Side-chain substitutions in a minibinder against Duganella YfbM

A tyrosine in a loop is the most distinctive residue of this site on the YfbM protein from Duganella, and leucines from two helices of a 76-residue minibinder gather around it. The rest of the site is mostly loops too. All structures and outcomes here are computed, and none has been measured in an experiment.

Target sequence: MGMRASFIAVDSEQIDRFMADPDALGDFVYGEDQAPPQHAMDVDKAWHAIHFVLNGSAEPGADDAAPVIFGGEPVGEEMDYGPVRVLQPAEVRALSATLAGIGAEDIRARFSSDRLAAADIYPGVWTEPEEDLDYVLHNYREMAQFYADAAQRGDGLLLYIA

Starting binder sequence: RRRRSHFSLGDLFEFLISNFEEWIAETYGPDVELDEDSEEYEEAMREFLEELLGDPGEVEWMLNQFKKYREARRQQ

Here is the predicted structure of the unmutated complex.
């Protein structure tokens, strides 16, 4: 239960199909009859904390250095938690390069449970600094690797909250 | 500078509010309108969020975000 941010890697042909037929995108992401995507992951409930640590603000904005959670172009109908958003392969490469410059030590240096709590970061229970850091850092590293792998394949990404 | 984020926290909250309004129509009937400042609206929103999020802490977090979001919209 709750809000989890998910990523699916897709190639350019799939992106072209989904942009031309948004219903196919909905079926692909939410369809019960779909085989599991080959490359998919989620950052659990860490998405808002990851955004905050990377960009310095709870609110996403046009000047975000790393819009890896809220980025992408909305496609299709609005679902319970908003539309699926698409990052093109060039955007994935650029974001992957940005994330490659932000390693574990950078995350540790930026992290503060007190600041997460003060900024009302979802889900609002940032009271155990060492466990909170481990949780956020683990999900960040998995996500950064996912971006890097997708970039190396020349893939784009589908981003959504579910 | 062509970075156009079309998805924000405000967009997330708008989608959830839209889904809540559909939920009201399904739960209480299509002609029901609740004053967003009423206790009835807040009670209905809490019920909707309990079904959606489950965890009481997350429900309270989201209720607080919606209050702040609505106040910010009124001042625009």
């Amino acid at each position: 239960m709750g809000m989890r941010a998910s990523f699916i890697a897709v190639d350019s042909e799939q992106i072209d199909r989904f942009m031309a037929d948004p219903d196919a995108l909905g079926d692909f992401v939410y369809g019960e009859d779909q085989a599991p995507p080959q490359h998919a992951m989620d950052v659990d409930k860490a998405w808002h904390a990851i955004h905050f640590v990377l960009n310095g603000s709870a609110e996403p904005g046009a000047d975000d250095a790393a819009p890896v959670i809220f980025g992408g172009e909305p496609v299709g109908e609005e679902m319970d938690y908003g539309p699926v958003r698409v990052l093109q392969p060039a955007e994935v490469r650029a974001l992957s390069a940005t994330l490659a410059g932000i390693g574990a030590e950078d995350i540790r240096a930026r992290f503060s449970s007190d600041r997460l709590a003060a900024a009302d970061i979802y889900p609002g229970v940032w009271t155990e600094p060492e466990e909170d850091l481990d949780y956020v850092l683990h999900n960040y590293r998995e996500m950064a690797q996912f971006y890097a792998d997708a970039a190396q394949r020349g893939d784009g990404l589908l981003l959504y909250i579910a | 500078r062509r970075r156009r984020s079309h998805f924000s926290l405000g967009d997330l909250f708008e989608f959830l509010i839209s889904n809540f309004e559909e939920w009201i129509a399904e739960t209480y009937g299509p002609d029901v309108e609740l004053d967003e400042d009423s206790e009835e609206y807040e009670e209905a929103m809490r019920e909707f969020l309990e079904e959606l999020l489950g965890d009481p802490g997350e429900v309270e977090w989201m209720l607080n975000q919606f209050k702040k979001y609505r106040e910010a919209r009124r001042q625009q």

That tyrosine is target Tyr81. The binder's opening loop and helix 1 also cover target Pro60 and Phe70, while helix 3 meets target Lys45 and the loop from Asp120 to Pro123. Every substitution is in the binder, and each mutant is built on and compared with the current lead, initially the starting design.

The first mutant combines F15Y in helix 1 with N64R in helix 3, and predicted affinity increases. Tyr15 lies against target Glu78, Gly82 and Pro83, as the phenylalanine does. Asn64 only grazes target Asp120, whereas the longer, positive arginine forms a salt bridge with it. That is a plausible source of the gain, but neither substitution is tested alone. Both carry forward.

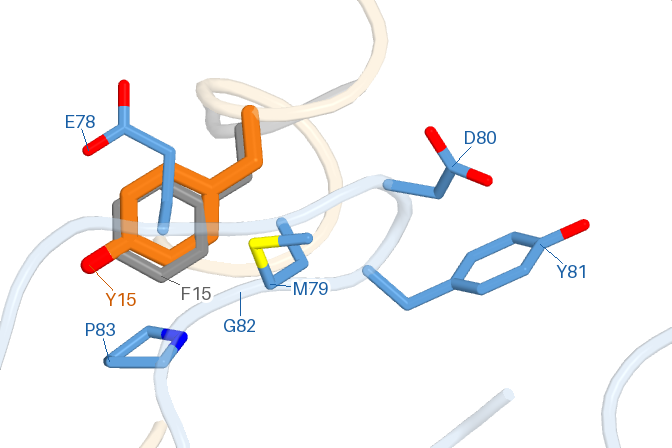
F15Y, with the old side chain gray, the new one orange and target residues Glu78 through Pro83 blue. The close-ups each come from a single predicted structure, whose polar contacts are dashed; the text follows the consensus of the predictions, so the two can differ.

With S5T and G54A, both in loops, the modelled interaction gets much weaker. Ser5 only brushes target Gly72 to Pro74, and Gly54 hardly reaches target Met1. The mutant cannot be placed reliably, so contacts offer no explanation, though either larger residue might restrict its loop's shape.

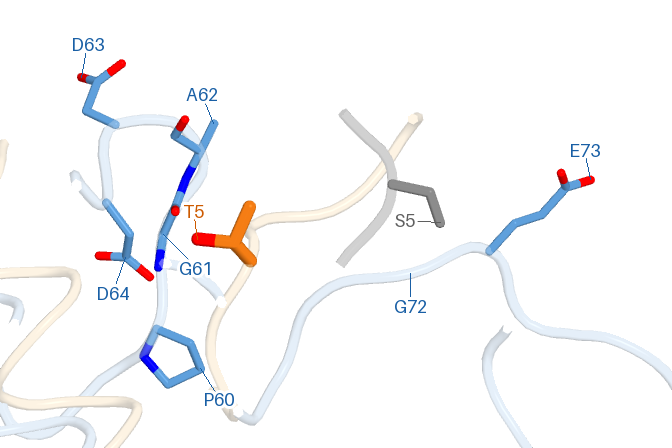
S5T, overlaid on the earlier design's pose, near target Ala62, Gly72 and Glu73.

L16N, in helix 1, comes out behind in the prediction. Leucine rests on target Tyr81, while asparagine instead hydrogen bonds to the backbone of target Asp80, a bond that binder Asn19 loses. The polar contact seems a poor trade for nonpolar cover on the ring.

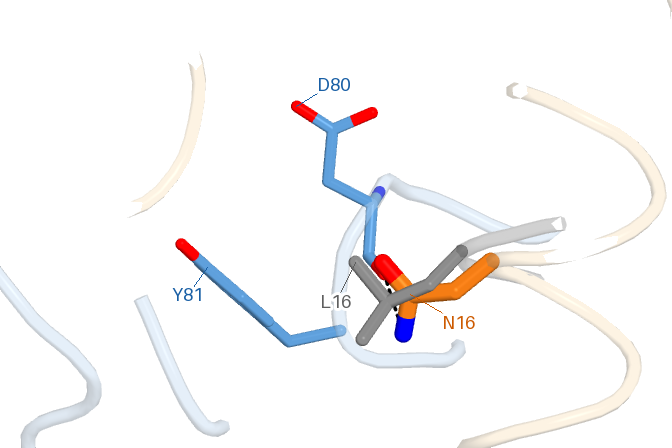
L16N beside target Asp80 and Tyr81.

F66L, in helix 3, is expected to give a stronger binder. Neither side chain contacts the target consistently, so the interface does not explain the gain. This mutant becomes the current lead.

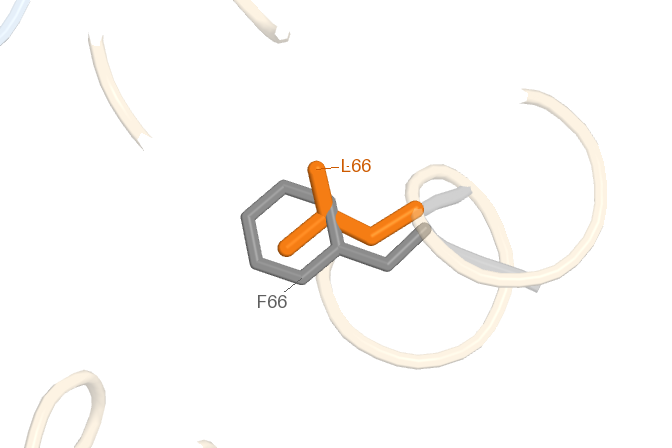
F66L, with no target residue close enough to draw.

Pairing S8E in the opening loop with L12K in helix 1 decreases predicted affinity sharply. Glu8 sits more firmly on target Pro60 than serine does, and position 12 switches from target Met3 to Ile161. Binder Phe7 leaves target Gly82 and Pro83, and binder Leu16 leaves target Tyr81. A lysine charge among nonpolar groups could be costly, but the glutamate may share the blame.

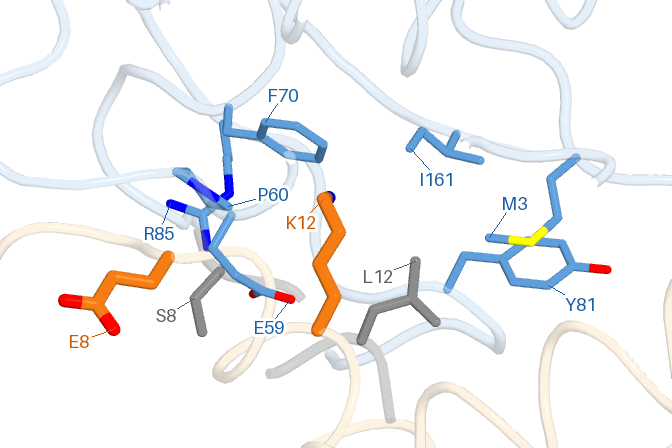
L12K and S8E among target Met3, Glu59, Pro60 and Ile161.

L52I, in helix 2, leaves predicted affinity about the same. Leucine leans on target Asp80 and Tyr81, while isoleucine, branched closer to the backbone, only skims target Gly2 and Tyr81. Looser packing seems tolerable here, and the current lead keeps leucine.

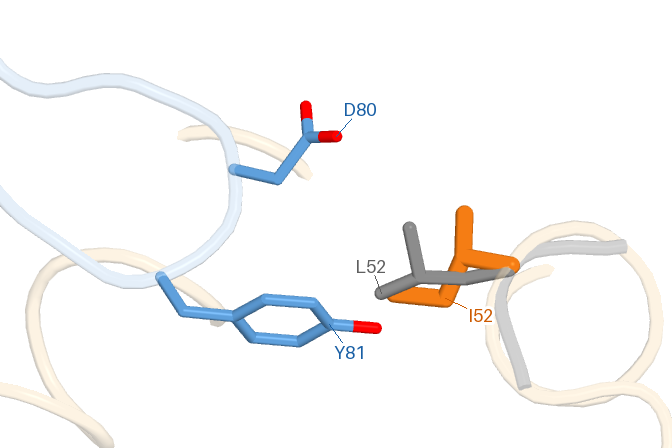
L52I next to target Asp80 and Tyr81.

Next come F7I in the opening loop and L53F in helix 2, and the modelled interaction gets stronger. Ile7 gives up target Gly82 and Pro83 but keeps Phe70 and Arg85, including the backbone hydrogen bond to Phe70. Nearby, binder Ser5 gains a backbone bond with target Gly72, and binder His6 reaches target Ala62. Phe53 loses a backbone bond to target Gly2 but adds Met3 to its packing against Gly2 and Tyr81. A better-seated loop and a larger nonpolar surface may both help, and both substitutions join the current lead.

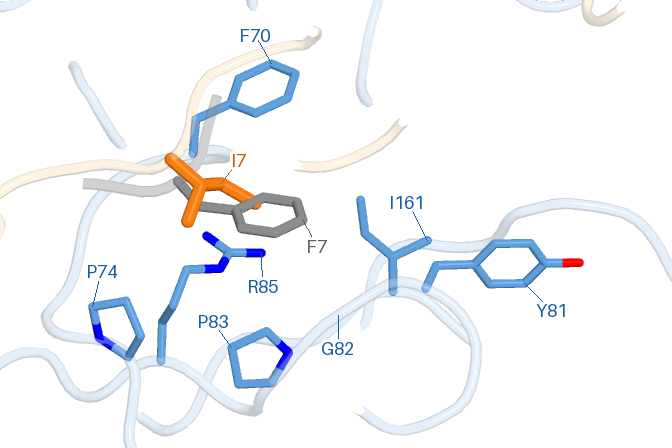
F7I with target Phe70, Gly82, Pro83 and Arg85.

The mutant with L9Y in helix 1 and R64Y in helix 3 falls far behind in the prediction. In the current lead, Leu9 nestles against target Glu59, Pro60 and Phe70, and Arg64 pairs with target Asp120. Tyrosine may be too bulky at the first position and removes the charge at the second, but there is no trustworthy model of this complex to check.

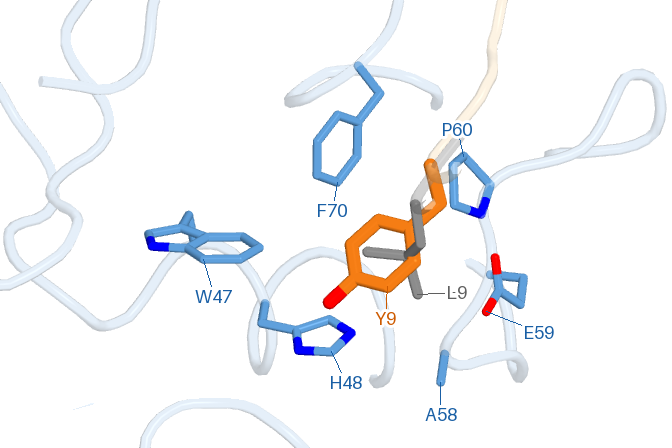
L9Y near target Trp47, His48, Glu59, Pro60 and Phe70.

I7H is expected to make a much weaker binder. Histidine touches target Pro74 and hydrogen bonds to target Arg85, but loses both the packing and the backbone bond with target Phe70. The backbone bonds from binder Ser5 to target Gly72 and binder Leu9 to target Glu59 also vanish. The more polar ring appears to unseat this whole stretch.

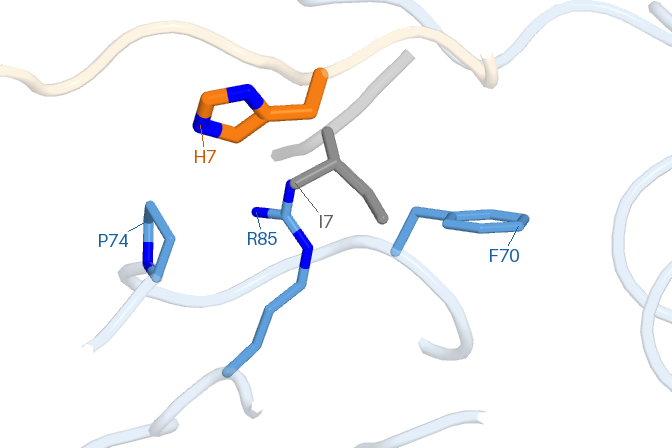
I7H with target Phe70, Pro74 and Arg85.

One residue earlier, H6T comes out roughly level in the prediction. Histidine lies along target Pro60, Gly61 and Ala62, whereas threonine contacts target Phe70. One contact may offset the other, and His6 stays.

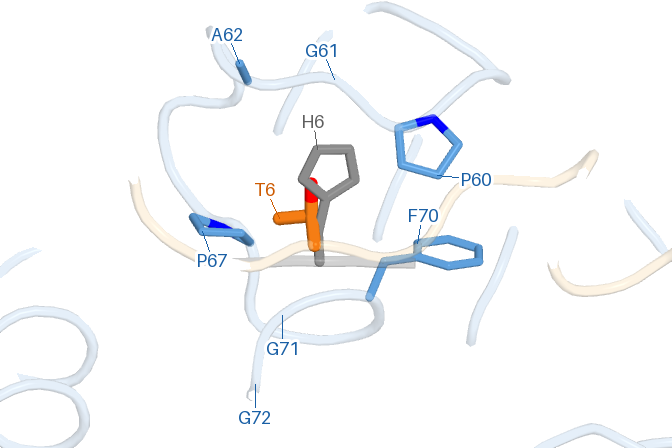
H6T beside target Pro60, Gly61, Ala62 and Phe70.

When L9W is combined with L52I, predicted affinity decreases greatly. Trp9 keeps target Pro60 and Phe70 and reaches Trp47, but loses its packing and backbone bond with target Glu59. Binder Ser5 also releases target Gly72. Ile52 still meets target Tyr81 and makes little difference alone on an earlier lead, so tryptophan's bulk is the likelier cause.

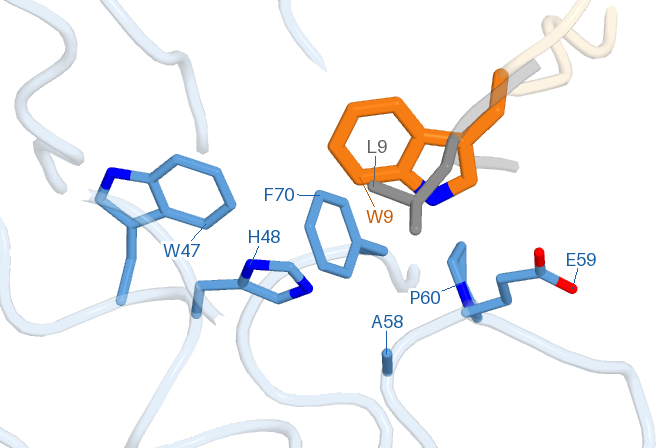
L9W among target Trp47, Glu59, Pro60 and Phe70.

With F53M, the modelled interaction is essentially unchanged. Methionine keeps target Met3, loses the ring's packing against target Gly2 and Tyr81, and restores the backbone bond with Gly2. A flexible nonpolar chain apparently serves about as well, and Phe53 is retained.

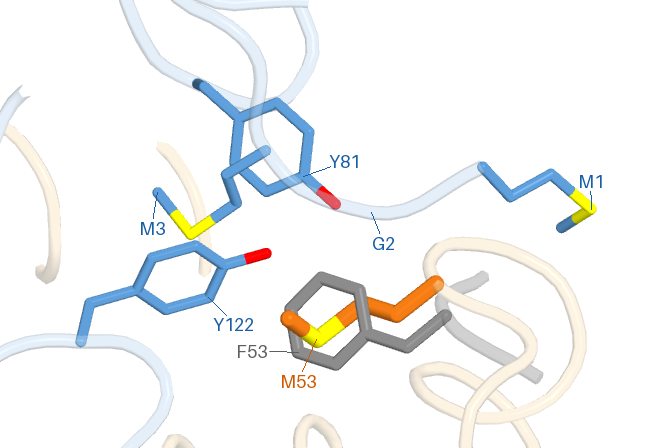
F53M near target Gly2, Met3 and Tyr81.

E58D plus W61F, both in helix 3, also holds predicted affinity about steady. Asp58 preserves the salt bridge to target Lys45 and the hydrogen bond to target Tyr122. Phe61 loses target Met3 and tryptophan's hydrogen bond to the target Asp120 backbone, yet still covers Tyr122 and Pro123. Binder Arg64 and Gln65 lose their polar links to Asp120 too, suggesting these are not essential. The pair is not adopted.

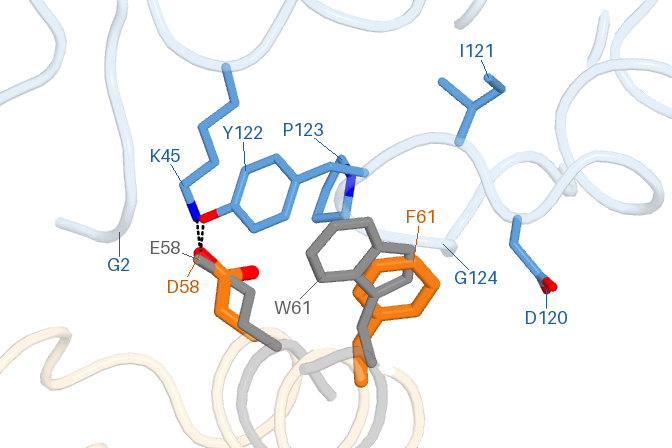
W61F and E58D with target Lys45, Asp120, Tyr122 and Pro123.

On its own, E58D is expected to bind about as well as the current lead. The shorter acid no longer reaches target Pro123 but keeps its bonds to target Lys45 and Tyr122, so chain length seems to matter little. This implies that W61F is also near neutral alongside it. Glu58 stays.

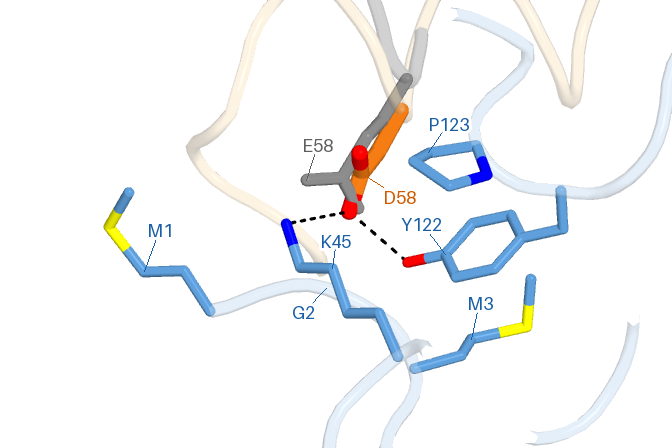
E58D beside target Lys45, Tyr122 and Pro123.

I7F and Y15F restore two starting residues, and the modelled interaction gets weaker. Phe7 regains target Gly82 and Pro83, but the binder's backbone bonds to target Glu59, Phe70 and Gly72 disappear. Phe15 loses touch with target Tyr81. At least one of Ile7 and Tyr15 therefore seems useful, although their effects are not separated.

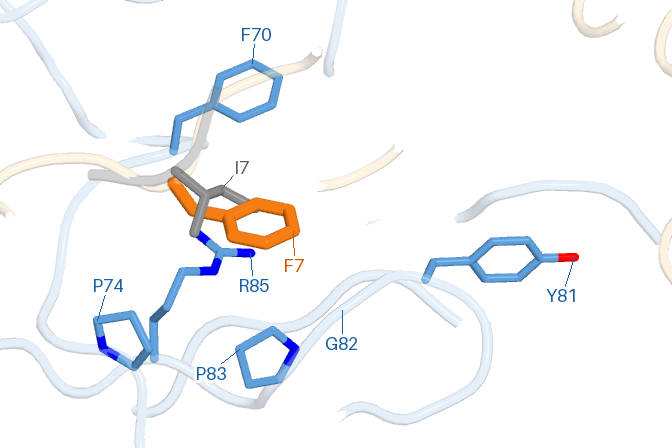
I7F among target Phe70, Gly82, Pro83 and Arg85.

For F53Y with W61Y, predicted affinity decreases. Tyr53 hydrogen bonds to target Tyr81 in place of packing against it and target Met3, and binder Leu52 also comes off Tyr81. Tyr61 adds a bond to the target Tyr122 backbone but likewise leaves Met3. The lost nonpolar contact may outweigh the new bonds, and either substitution could be responsible.

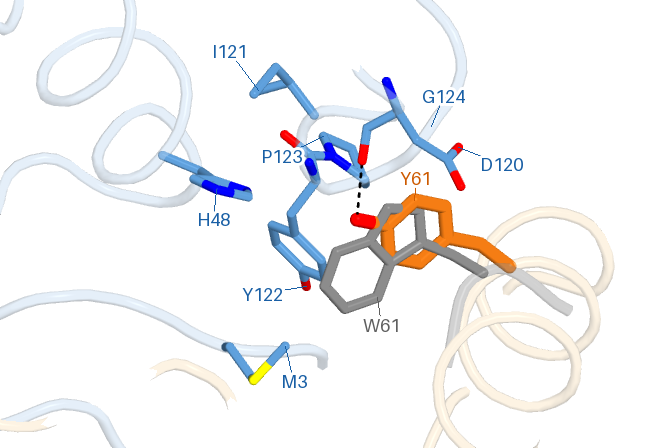
W61Y with target Met3 and Asp120 through Gly124.

K68N, in helix 3, finishes about even in the prediction. Lysine forms a salt bridge with target Asp120, while asparagine finds no lasting partner. The bridge may be dispensable because binder Arg64 engages the same acid. Lys68 is kept.

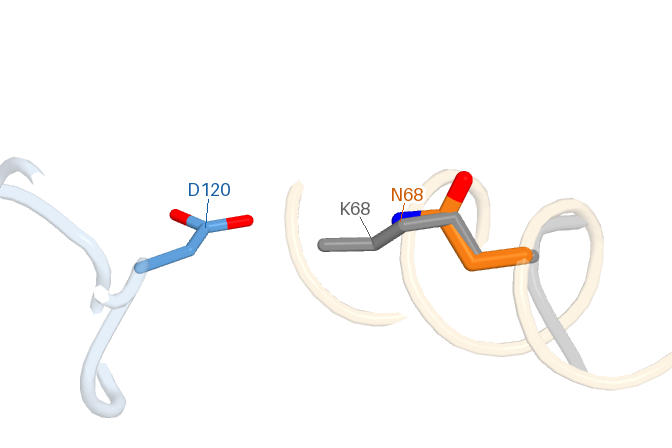
K68N and target Asp120.

The best design overall carries F7I, F15Y, L53F, N64R and F66L. It comes out far ahead of the start in the prediction, with a confidently modelled interface.

Final binder sequence: RRRRSHISLGDLFEYLISNFEEWIAETYGPDVELDEDSEEYEEAMREFLEELFGDPGEVEWMLRQLKKYREARRQQ

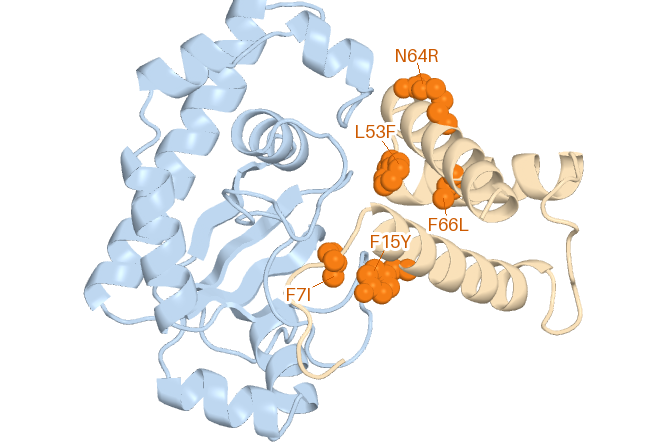
The final complex, with the target pale blue, the binder pale orange and side chains that differ from the start as orange spheres.

The predictions favor a binder whose opening stretch makes backbone hydrogen bonds to target Glu59, Phe70 and Gly72, with medium-sized aliphatic side chains, Ile7 and Leu9, against Phe70. Around target Met3 and Tyr81, they favor hydrophobic cover from binder Leu12, Tyr15, Leu16, leucine or isoleucine at 52, and phenylalanine or methionine at 53. On helix 3, the favored designs have an acid at 58 for target Lys45 and Tyr122, tryptophan or phenylalanine at 61 over target Tyr122 and Pro123, and Arg64 near target Asp120. Binder Leu66 helps without a steady contact, while positions 6 and 68 tolerate the changes tried.

The predictions argue against histidine at binder position 7, asparagine at 16 and, probably, large aromatics at 9. Lys12 with Glu8, Thr5 with Ala54, and Tyr53 with Tyr61 are disfavored as pairs. Overall, they favor keeping the backbone bonds and nonpolar packing over trading them for new side-chain hydrogen bonds.